Interviewer: The target is a bacterial coiled coil domain-containing protein: MESKDAYQEKMEAELKTLDGRIRELEGKAQEAEADRKIEYRHKVEDLKTKRGEARARLDQLKRSGGDAWKDMRSGFEHAYNDLRTAVTNAVSRFR

The starting minibinder is: QLDVNKMSADELFDLLDRLARAAGVPGGQEVYRNFRDYVRSLGTDDPYEVAAIFRFYFRELMELVRRAAAAQ

The predicted pose of the binder on its target:
């Protein structure tokens, strides 16, 4: 049985990797030509929104007691996968 | 209409605190404190991220309200 602590530690590391990618994308948005800056800024804002959602769900999972965290996994994983997909798409578009 | 993406973290702390008090349901103040403590622990004031975290905890508060109503 995967422990809550092991799962939490793994997912904290995954989110930290995506933090770095979001910072890189934010830098590219700042350097973009004027007609692309607005689009790129909106995409970075959307990534930050999705990151906030995923972070809040992981925090709730961390605070849960007993086996309740298992019921929260699917909601967190959906938010995490949504963020990961959005970051991947942004990396492709910002190139 | 309130645009939570334009509110500061302190304004959102105050808003959720007042909503939790108005709701008066078991666990409501804990939802507020968890929101506040988590945002402070991140050390972020990015408005899009904080607003997303606020929306999550607001939904948690509303779930407590729905459960309390269903228990009547």
């Amino acid at each position: 049985m995967e422990s809550k602590d092991a799962y939490q530690e793994k997912m904290e590391a995954e989110l930290k990797t995506l933090d770095g990618r979001i910072r890189e994308l934010e830098g590219k948005a700042q350097e973009a030509e004027a007609d692309r800056k607005i689009e790129y800024r909106h995409k970075v804002e959307d990534l930050k929104t999705k990151r906030g959602e995923a972070r809040a769900r992981l925090d709730q999972l961390k605070r849960s007691g007993g086996d309740a965290w298992k019921d929260m996994r699917s909601g967190f994983e959906h938010a995490y996968n949504d963020l990961r997909t959005a970051v991947t798409n942004a990396v492709s578009r910002f190139r | 209409q309130l645009d939570v993406n334009k509110m500061s973290a302190d304004e959102l702390f105050d808003l959720l605190d007042r909503l939790a008090r108005a709701a008066g349901v078991p666990g409501g103040q804990e939802v507020y404190r968890n929101f506040r403590d988590y945002v402070r622990s991140l050390g972020t004031d990015d408005p899009y991220e904080v607003a997303a975290i606020f929306r999550f905890y607001f939904r948690e508060l509303m779930e407590l309200v729905r459960r309390a109503a269903a228990a009547q």

Designer: Every structure and binding outcome here is predicted from a model of the interface, not measured.

Interviewer: I'm worried that mutating the binder with D46Y, E49H and Y57N might wreck binding. Should I be?

Designer: Yes, binding is predicted to worsen sharply. In the parent, our best design so far, D46 forms a salt bridge with target K48, E49 pairs with target R51 and R55, and Y57 hydrogen-bonds to target D59. The variant has no reliable pose. Removing two acids from a basic patch is a plausible cause, though no single mutation can be blamed.

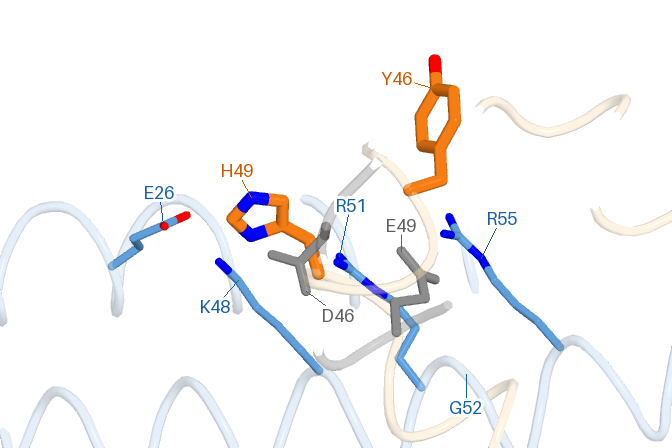
E49H and D46Y laid onto the parent's pose near target K48, R51 and R55, with old side chains gray, new ones orange and target residues blue. Only one of the repeated predictions is pictured each time, with dashes for its possible hydrogen bonds; the description keeps to bonds found in a majority of the models.

Interviewer: Characterise the effect of L42I with Y48H.

Designer: Strongly unfavourable: predicted binding suffers. On the binder's second helix, L42 rests against target R55, which isoleucine only grazes. On the third, histidine still lies against target E45 but loses tyrosine's hydrogen bond, perhaps because it is shorter. Either loss could matter.

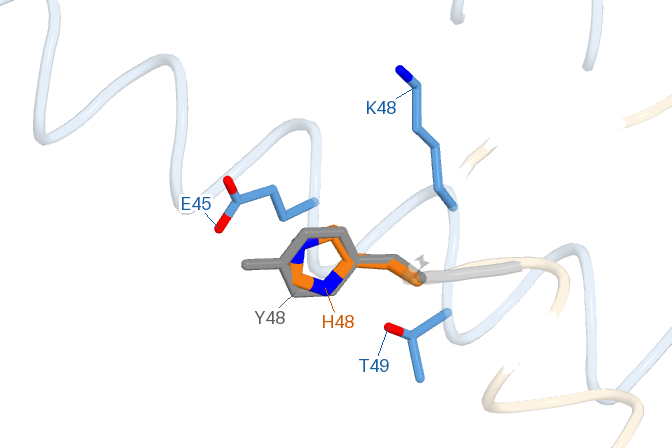
Y48H beside target E45, K48 and T49.

Interviewer: Would swapping the parent for the Q29M variant improve our hit?

Designer: Yes, it is a predicted improvement, and it becomes the parent. Neither glutamine nor methionine at this second-helix position makes lasting contact with the target, so the contacts don't explain the gain.

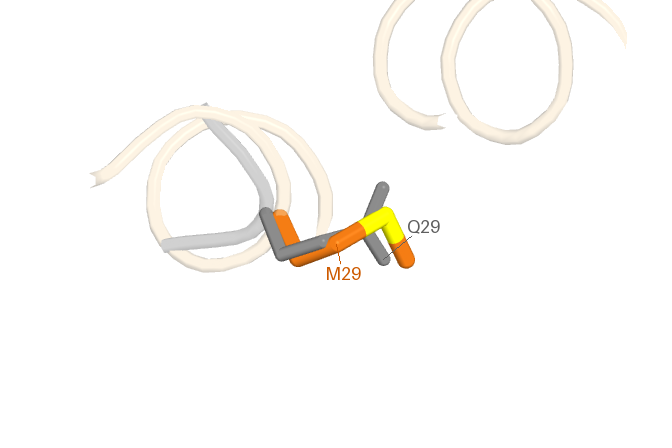
Q29M, with no target residue close enough to be drawn.

Interviewer: How would binding shift if the binder took on Y38S and E49D?

Designer: It is expected to weaken greatly. Y38 lies across target R55 and D59 and hydrogen-bonds to the R55 backbone, while E49 bridges target R51 and R55. Both replacements are shorter and may fail to reach, but without a dependable pose that remains an inference.

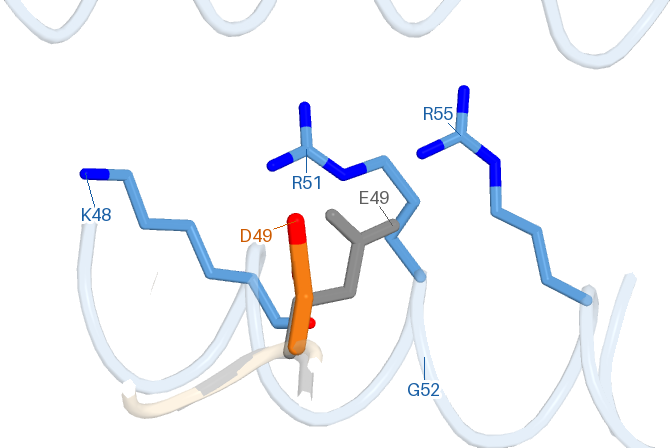
E49D laid onto the parent's pose near target K48, R51, G52 and R55.

Interviewer: Should I worry about I53M with F58K?

Designer: No, the pair is predicted to enhance binding, and both are carried forward. In the third helix, I53 touches target G52 and A56, whereas methionine touches only G52. Binder Y57 now meets target A56, and E49 loses its nonpolar contact with target R55. Position 58 stays off the interface. Flexible methionine may let its neighbours settle better, but the credit belongs to the pair.

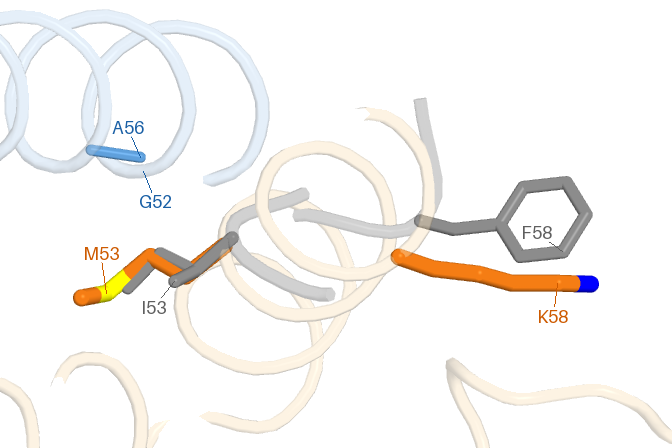
I53M and F58K, with target G52 and A56.

Interviewer: What is the effect of Y38W, Y48H and R59L together?

Designer: Very unfavourable for predicted binding. The binder adopts a different pose: W38 leaves the target's R55 and D59 to brush its L47, and H48 leaves its E45 to brush its T17. Leucine removes a possible repulsion between binder R59 and target R57, but makes no lasting contact. Tryptophan's bulk or the lost tyrosine hydrogen bonds might disfavour the original site.

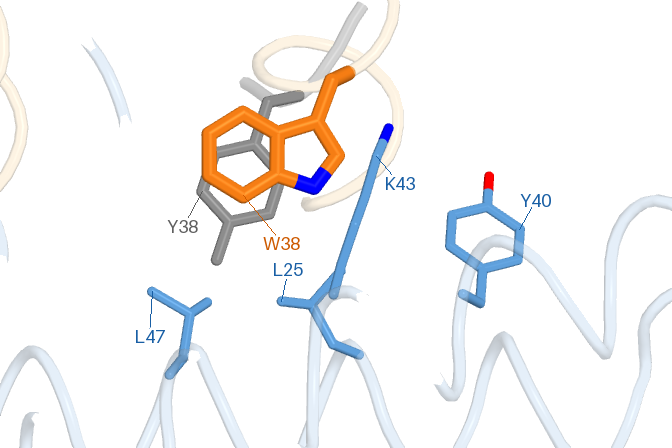
Y38W with the old binder laid onto the new pose, near target L25, Y40, K43 and L47.

Interviewer: Would the Y38L, L64A variant be a step up from the parent?

Designer: No, it is predicted to be a lateral change, so the parent stays. Leucine gives up the hydrogen bond to the target's R55 backbone and sits against its A56 and D59, while binder M53 picks up contact with R55. Position 64 doesn't engage the target. Nonpolar contact seems able to stand in for that hydrogen bond.

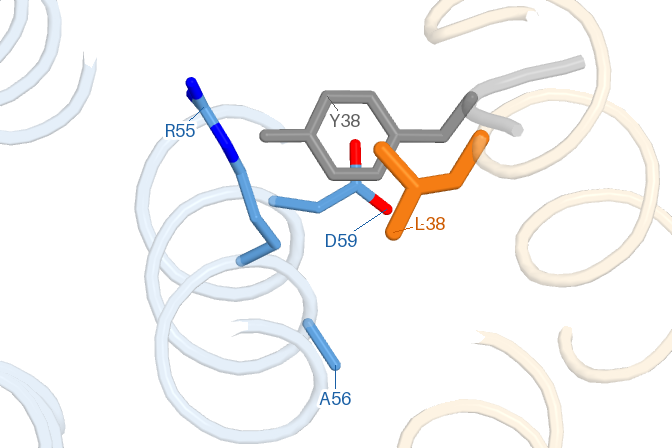
Y38L beside target R55, A56 and D59.

Interviewer: How would binding respond to N34F, Y48E and A52G?

Designer: It is predicted to fall steeply, with no trustworthy pose. In the parent, N34 hydrogen-bonds to target R63, Y48 does so to target E45, and A52 nestles against target T49 and G52. Phenylalanine cannot make that bond, glutamate would face another acid, and glycine removes a methyl group and can loosen a helix. Any could contribute.

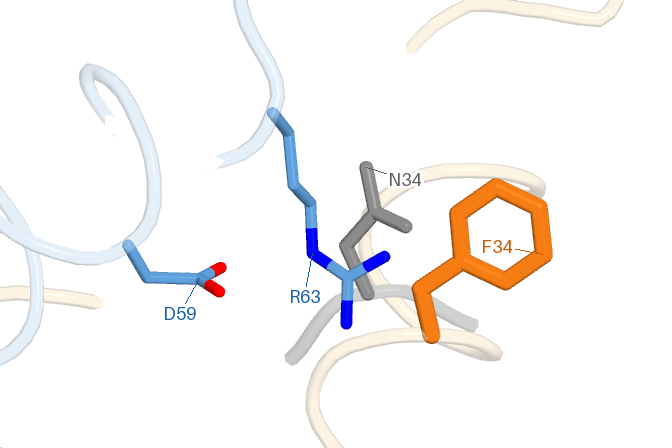
N34F laid onto the parent's pose near target D59 and R63.

Interviewer: Could N34S with M53I hurt binding?

Designer: Yes, binding is predicted to worsen. Serine hardly reaches target R63, losing asparagine's hydrogen bond, although binder Y57 now makes one there. Restored isoleucine touches target G52 and A56 again. The result fits a preference for asparagine at 34, methionine at 53, or both.

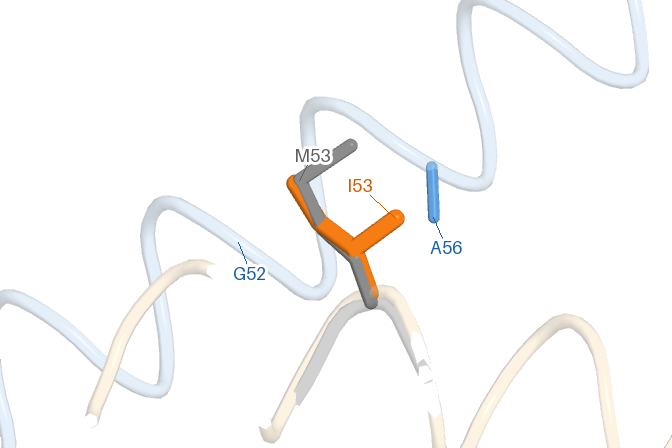
M53I beside target G52 and A56.

Interviewer: Characterise D46Q, E49S and M53T as a set.

Designer: Strongly unfavourable: modelled binding suffers and the pose slides. The salt bridges to target K48, R51 and R55 vanish, leaving Q46 against target E45 and S49 against K48. Threonine scarcely meets target G52. Binder Y38 trades its hydrogen bond to the target's R55 backbone for one to R51. The lost acids may have helped hold the helices in register.

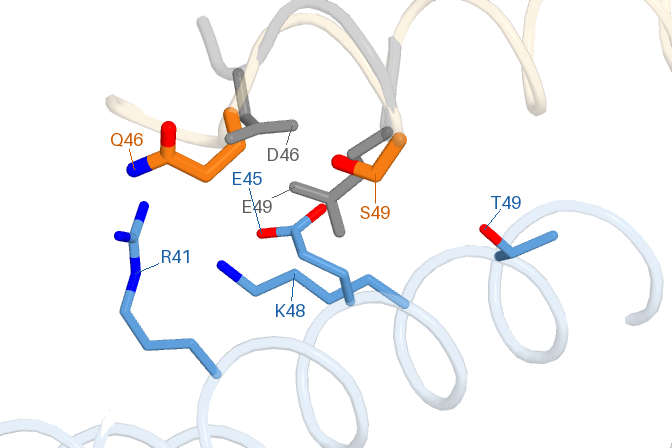
E49S and D46Q with the old binder laid onto the new pose, near target R41, E45, K48 and T49.

Interviewer: Would a variant with D37E, D46N and F56R improve our hit?

Designer: No, the prediction is a major setback, with no credible pose. Binder D37 has no lasting target contact, but D46N removes the charge that pairs with target K48. F56R replaces a ring lying across target A56, R57 and Q60 with a positive charge near that arginine. Those two are the likelier culprits.

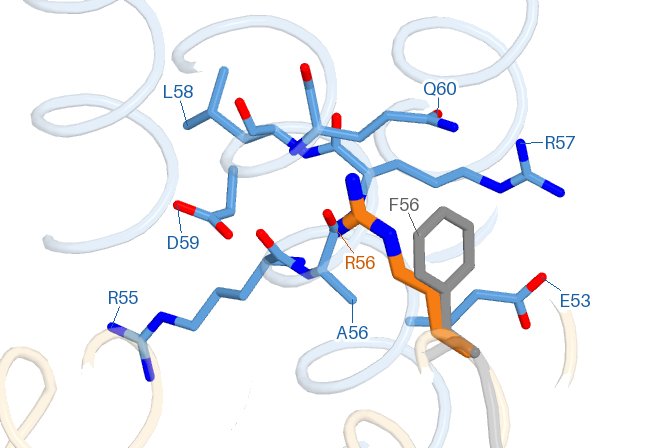
F56R laid onto the parent's pose near target E53, A56, R57 and Q60.

Interviewer: Where would N34T, E49S and M53L take binding?

Designer: It is expected to weaken greatly, and again no pose is convincing. The mutations alter the binder's contacts with target R63, the R51 and R55 pair, and G52, respectively. Serine is probably too short to replace glutamate between the arginines, though the other two mutations may share the blame.

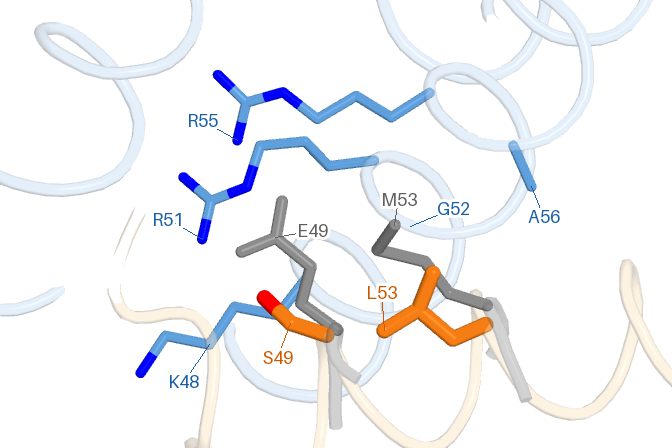
E49S and M53L laid onto the parent's pose near target R51, G52, R55 and A56.

Interviewer: Should I be concerned about E49D alone?

Designer: Yes, predicted binding is far worse. Aspartate keeps the salt bridges to target R51 and R55, shifts its nonpolar contact from R51 to R55, and adds a hydrogen bond to the target's G52 backbone. Those contacts don't explain such a drop. Being one carbon shorter, it may pull the helices into a strained fit, and it is also a poorer helix former.

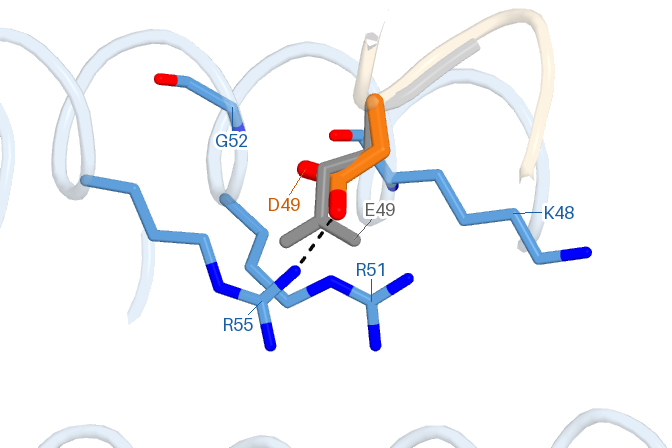
E49D beside target K48, R51, G52 and R55.

Interviewer: How would you characterise V4Y, Y38L and E63R?

Designer: Favourable: predicted binding improves, and all three enter the parent. Leucine again exchanges tyrosine's hydrogen bond to target R55 for a seat against target A56 and D59, while binder E49 and M53 gain contact with R55. Binder positions 4 and 63 stay off the interface. Y38L was neutral alongside L64A, so V4Y or E63R may help indirectly, but the contacts don't show how.

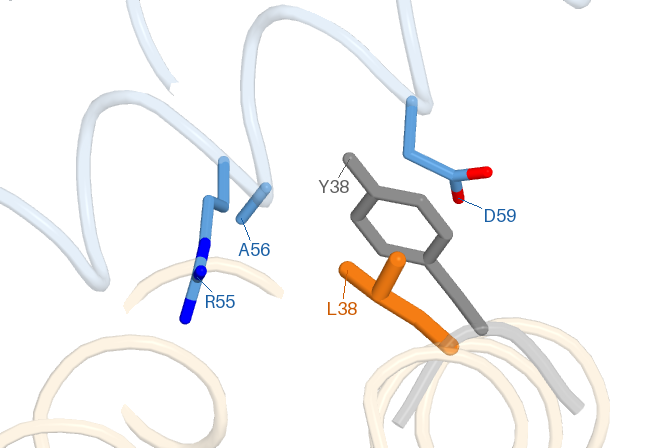
Y38L with target R55, A56 and D59.

Interviewer: Would swapping in P26A and E60Q give us a better hit?

Designer: No, it is a sideways move in the predictions, and we keep the parent. Binder position 26 is in a loop that doesn't engage the target. At 60, glutamine hydrogen-bonds to target Q60 just as glutamate does, suggesting that this contact needs no charge.

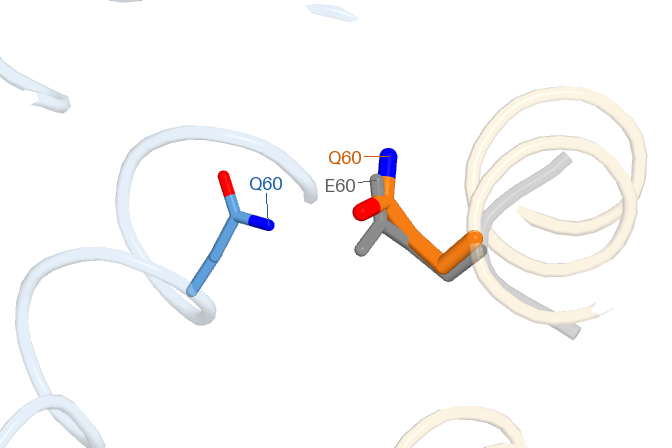
E60Q beside target Q60.

Interviewer: How would binding shift with M53Q?

Designer: It is predicted to weaken. Methionine lies against target G52 and R55, while glutamine keeps G52 and exchanges R55 for A56. The two are similar in length, so the likely problem is a polar amide on a patch that offers mostly backbone and hydrocarbon.

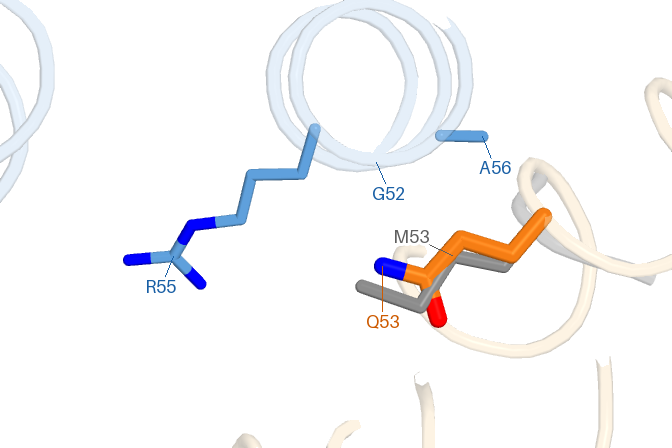
M53Q beside target G52, R55 and A56.

Interviewer: Is L42Q cause for worry?

Designer: No, it seems to leave predicted binding alone, and the parent stays. Glutamine keeps leucine's contact with target R55 and adds a hydrogen bond. Elsewhere, binder Y48 gains contact with target K48, while E49 lies less closely against target R55 and Y57 loses target A56. These changes may cancel out.

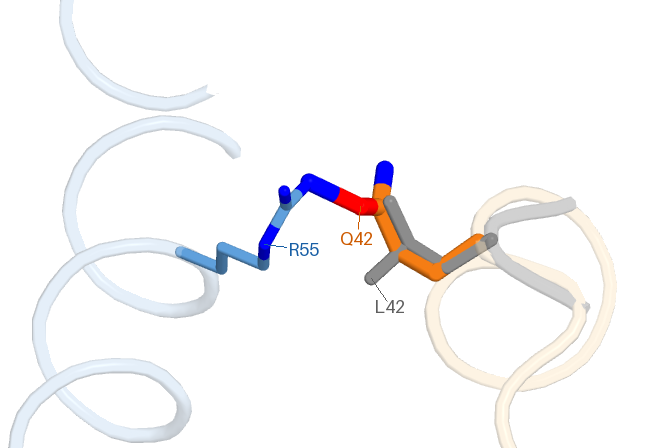
L42Q beside target R55.

Interviewer: Characterise the effect of E60K.

Designer: Neutral: computed binding is essentially unaltered, so it isn't adopted. Lysine only skims target Q60, losing the hydrogen bond, and binder Y57 slips off target A56. Since even a charge reversal is tolerated, that bond probably contributes little.

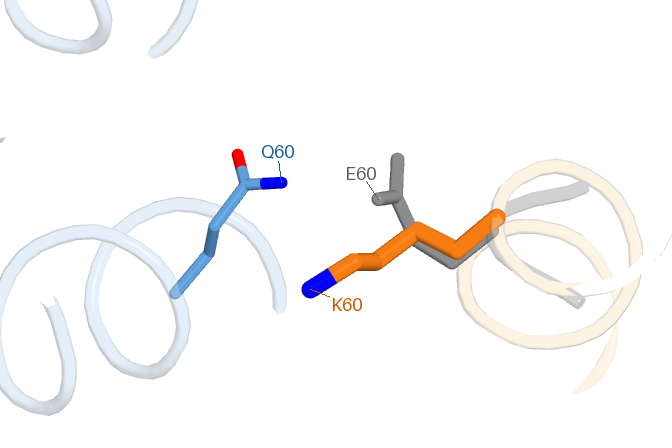
E60K beside target Q60.

Interviewer: Would the E49Q variant improve on the parent?

Designer: No, it is predicted to be a lateral change, and the parent stands. Glutamine gives up the salt bridges to target R51 and R55, but hydrogen-bonds to R51 and lies against it and G52. Binder Y48 also gains contact with target K48. Set beside E49D, this suggests that length and fit matter more here than charge.

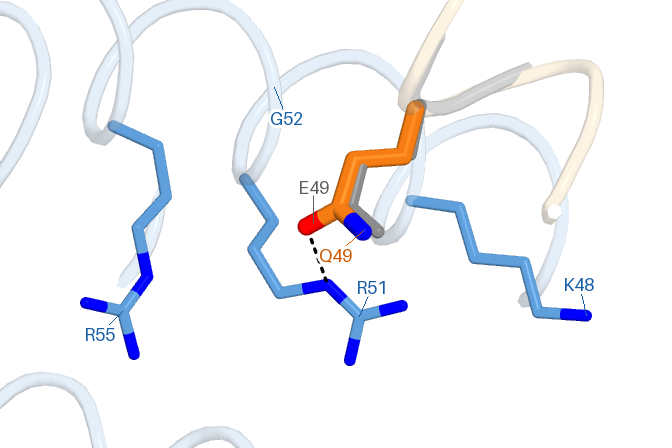
E49Q beside target K48, R51, G52 and R55.

Interviewer: Which design is best overall?

Designer: The one carrying V4Y, Q29M, Y38L, I53M, F58K and E63R. It has a confidently modelled interface and is predicted to bind far better than the start, although only positions 38 and 53 among those mutated touch the target.

Its sequence is: QLDYNKMSADELFDLLDRLARAAGVPGGMEVYRNFRDLVRSLGTDDPYEVAAMFRFYKRELMRLVRRAAAAQ

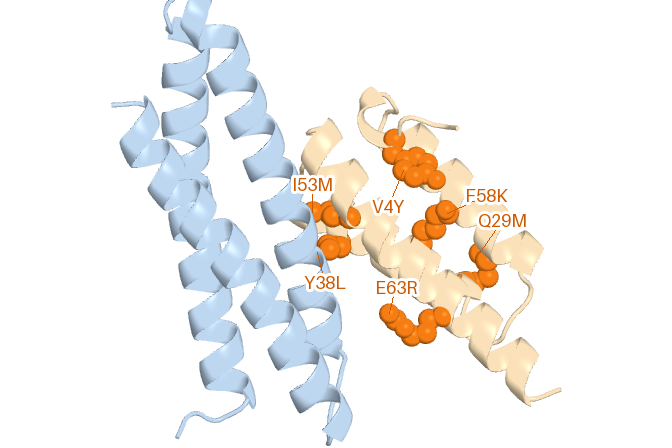
The final complex, with the target pale blue, the binder pale orange and side chains that differ from the start as orange spheres.

Interviewer: What does this target want from a binder?

Designer: The predictions favor two helices covering the target's helical face from E45 to R63. The clearest preferences are at binder position 49, for glutamate or glutamine long enough to fit beside target R51, and at 53, for nonpolar methionine over target G52 and R55. Around them, position 38 accepts leucine or tyrosine, 42 accepts leucine or glutamine, and 60 tolerates either charge or none.

They also favor keeping binder N34 for hydrogen bonding to target R63, D46 as an acid facing K48, Y48 reaching E45, small A52 against T49 and G52, aromatic F56 across A56 and R57, and Y57 bonded to D59. That evidence is softer, because each was changed only alongside other mutations. Avoid shortening position 49, even with its charge intact, putting a polar side chain at 53, or stripping several of these contacts at once.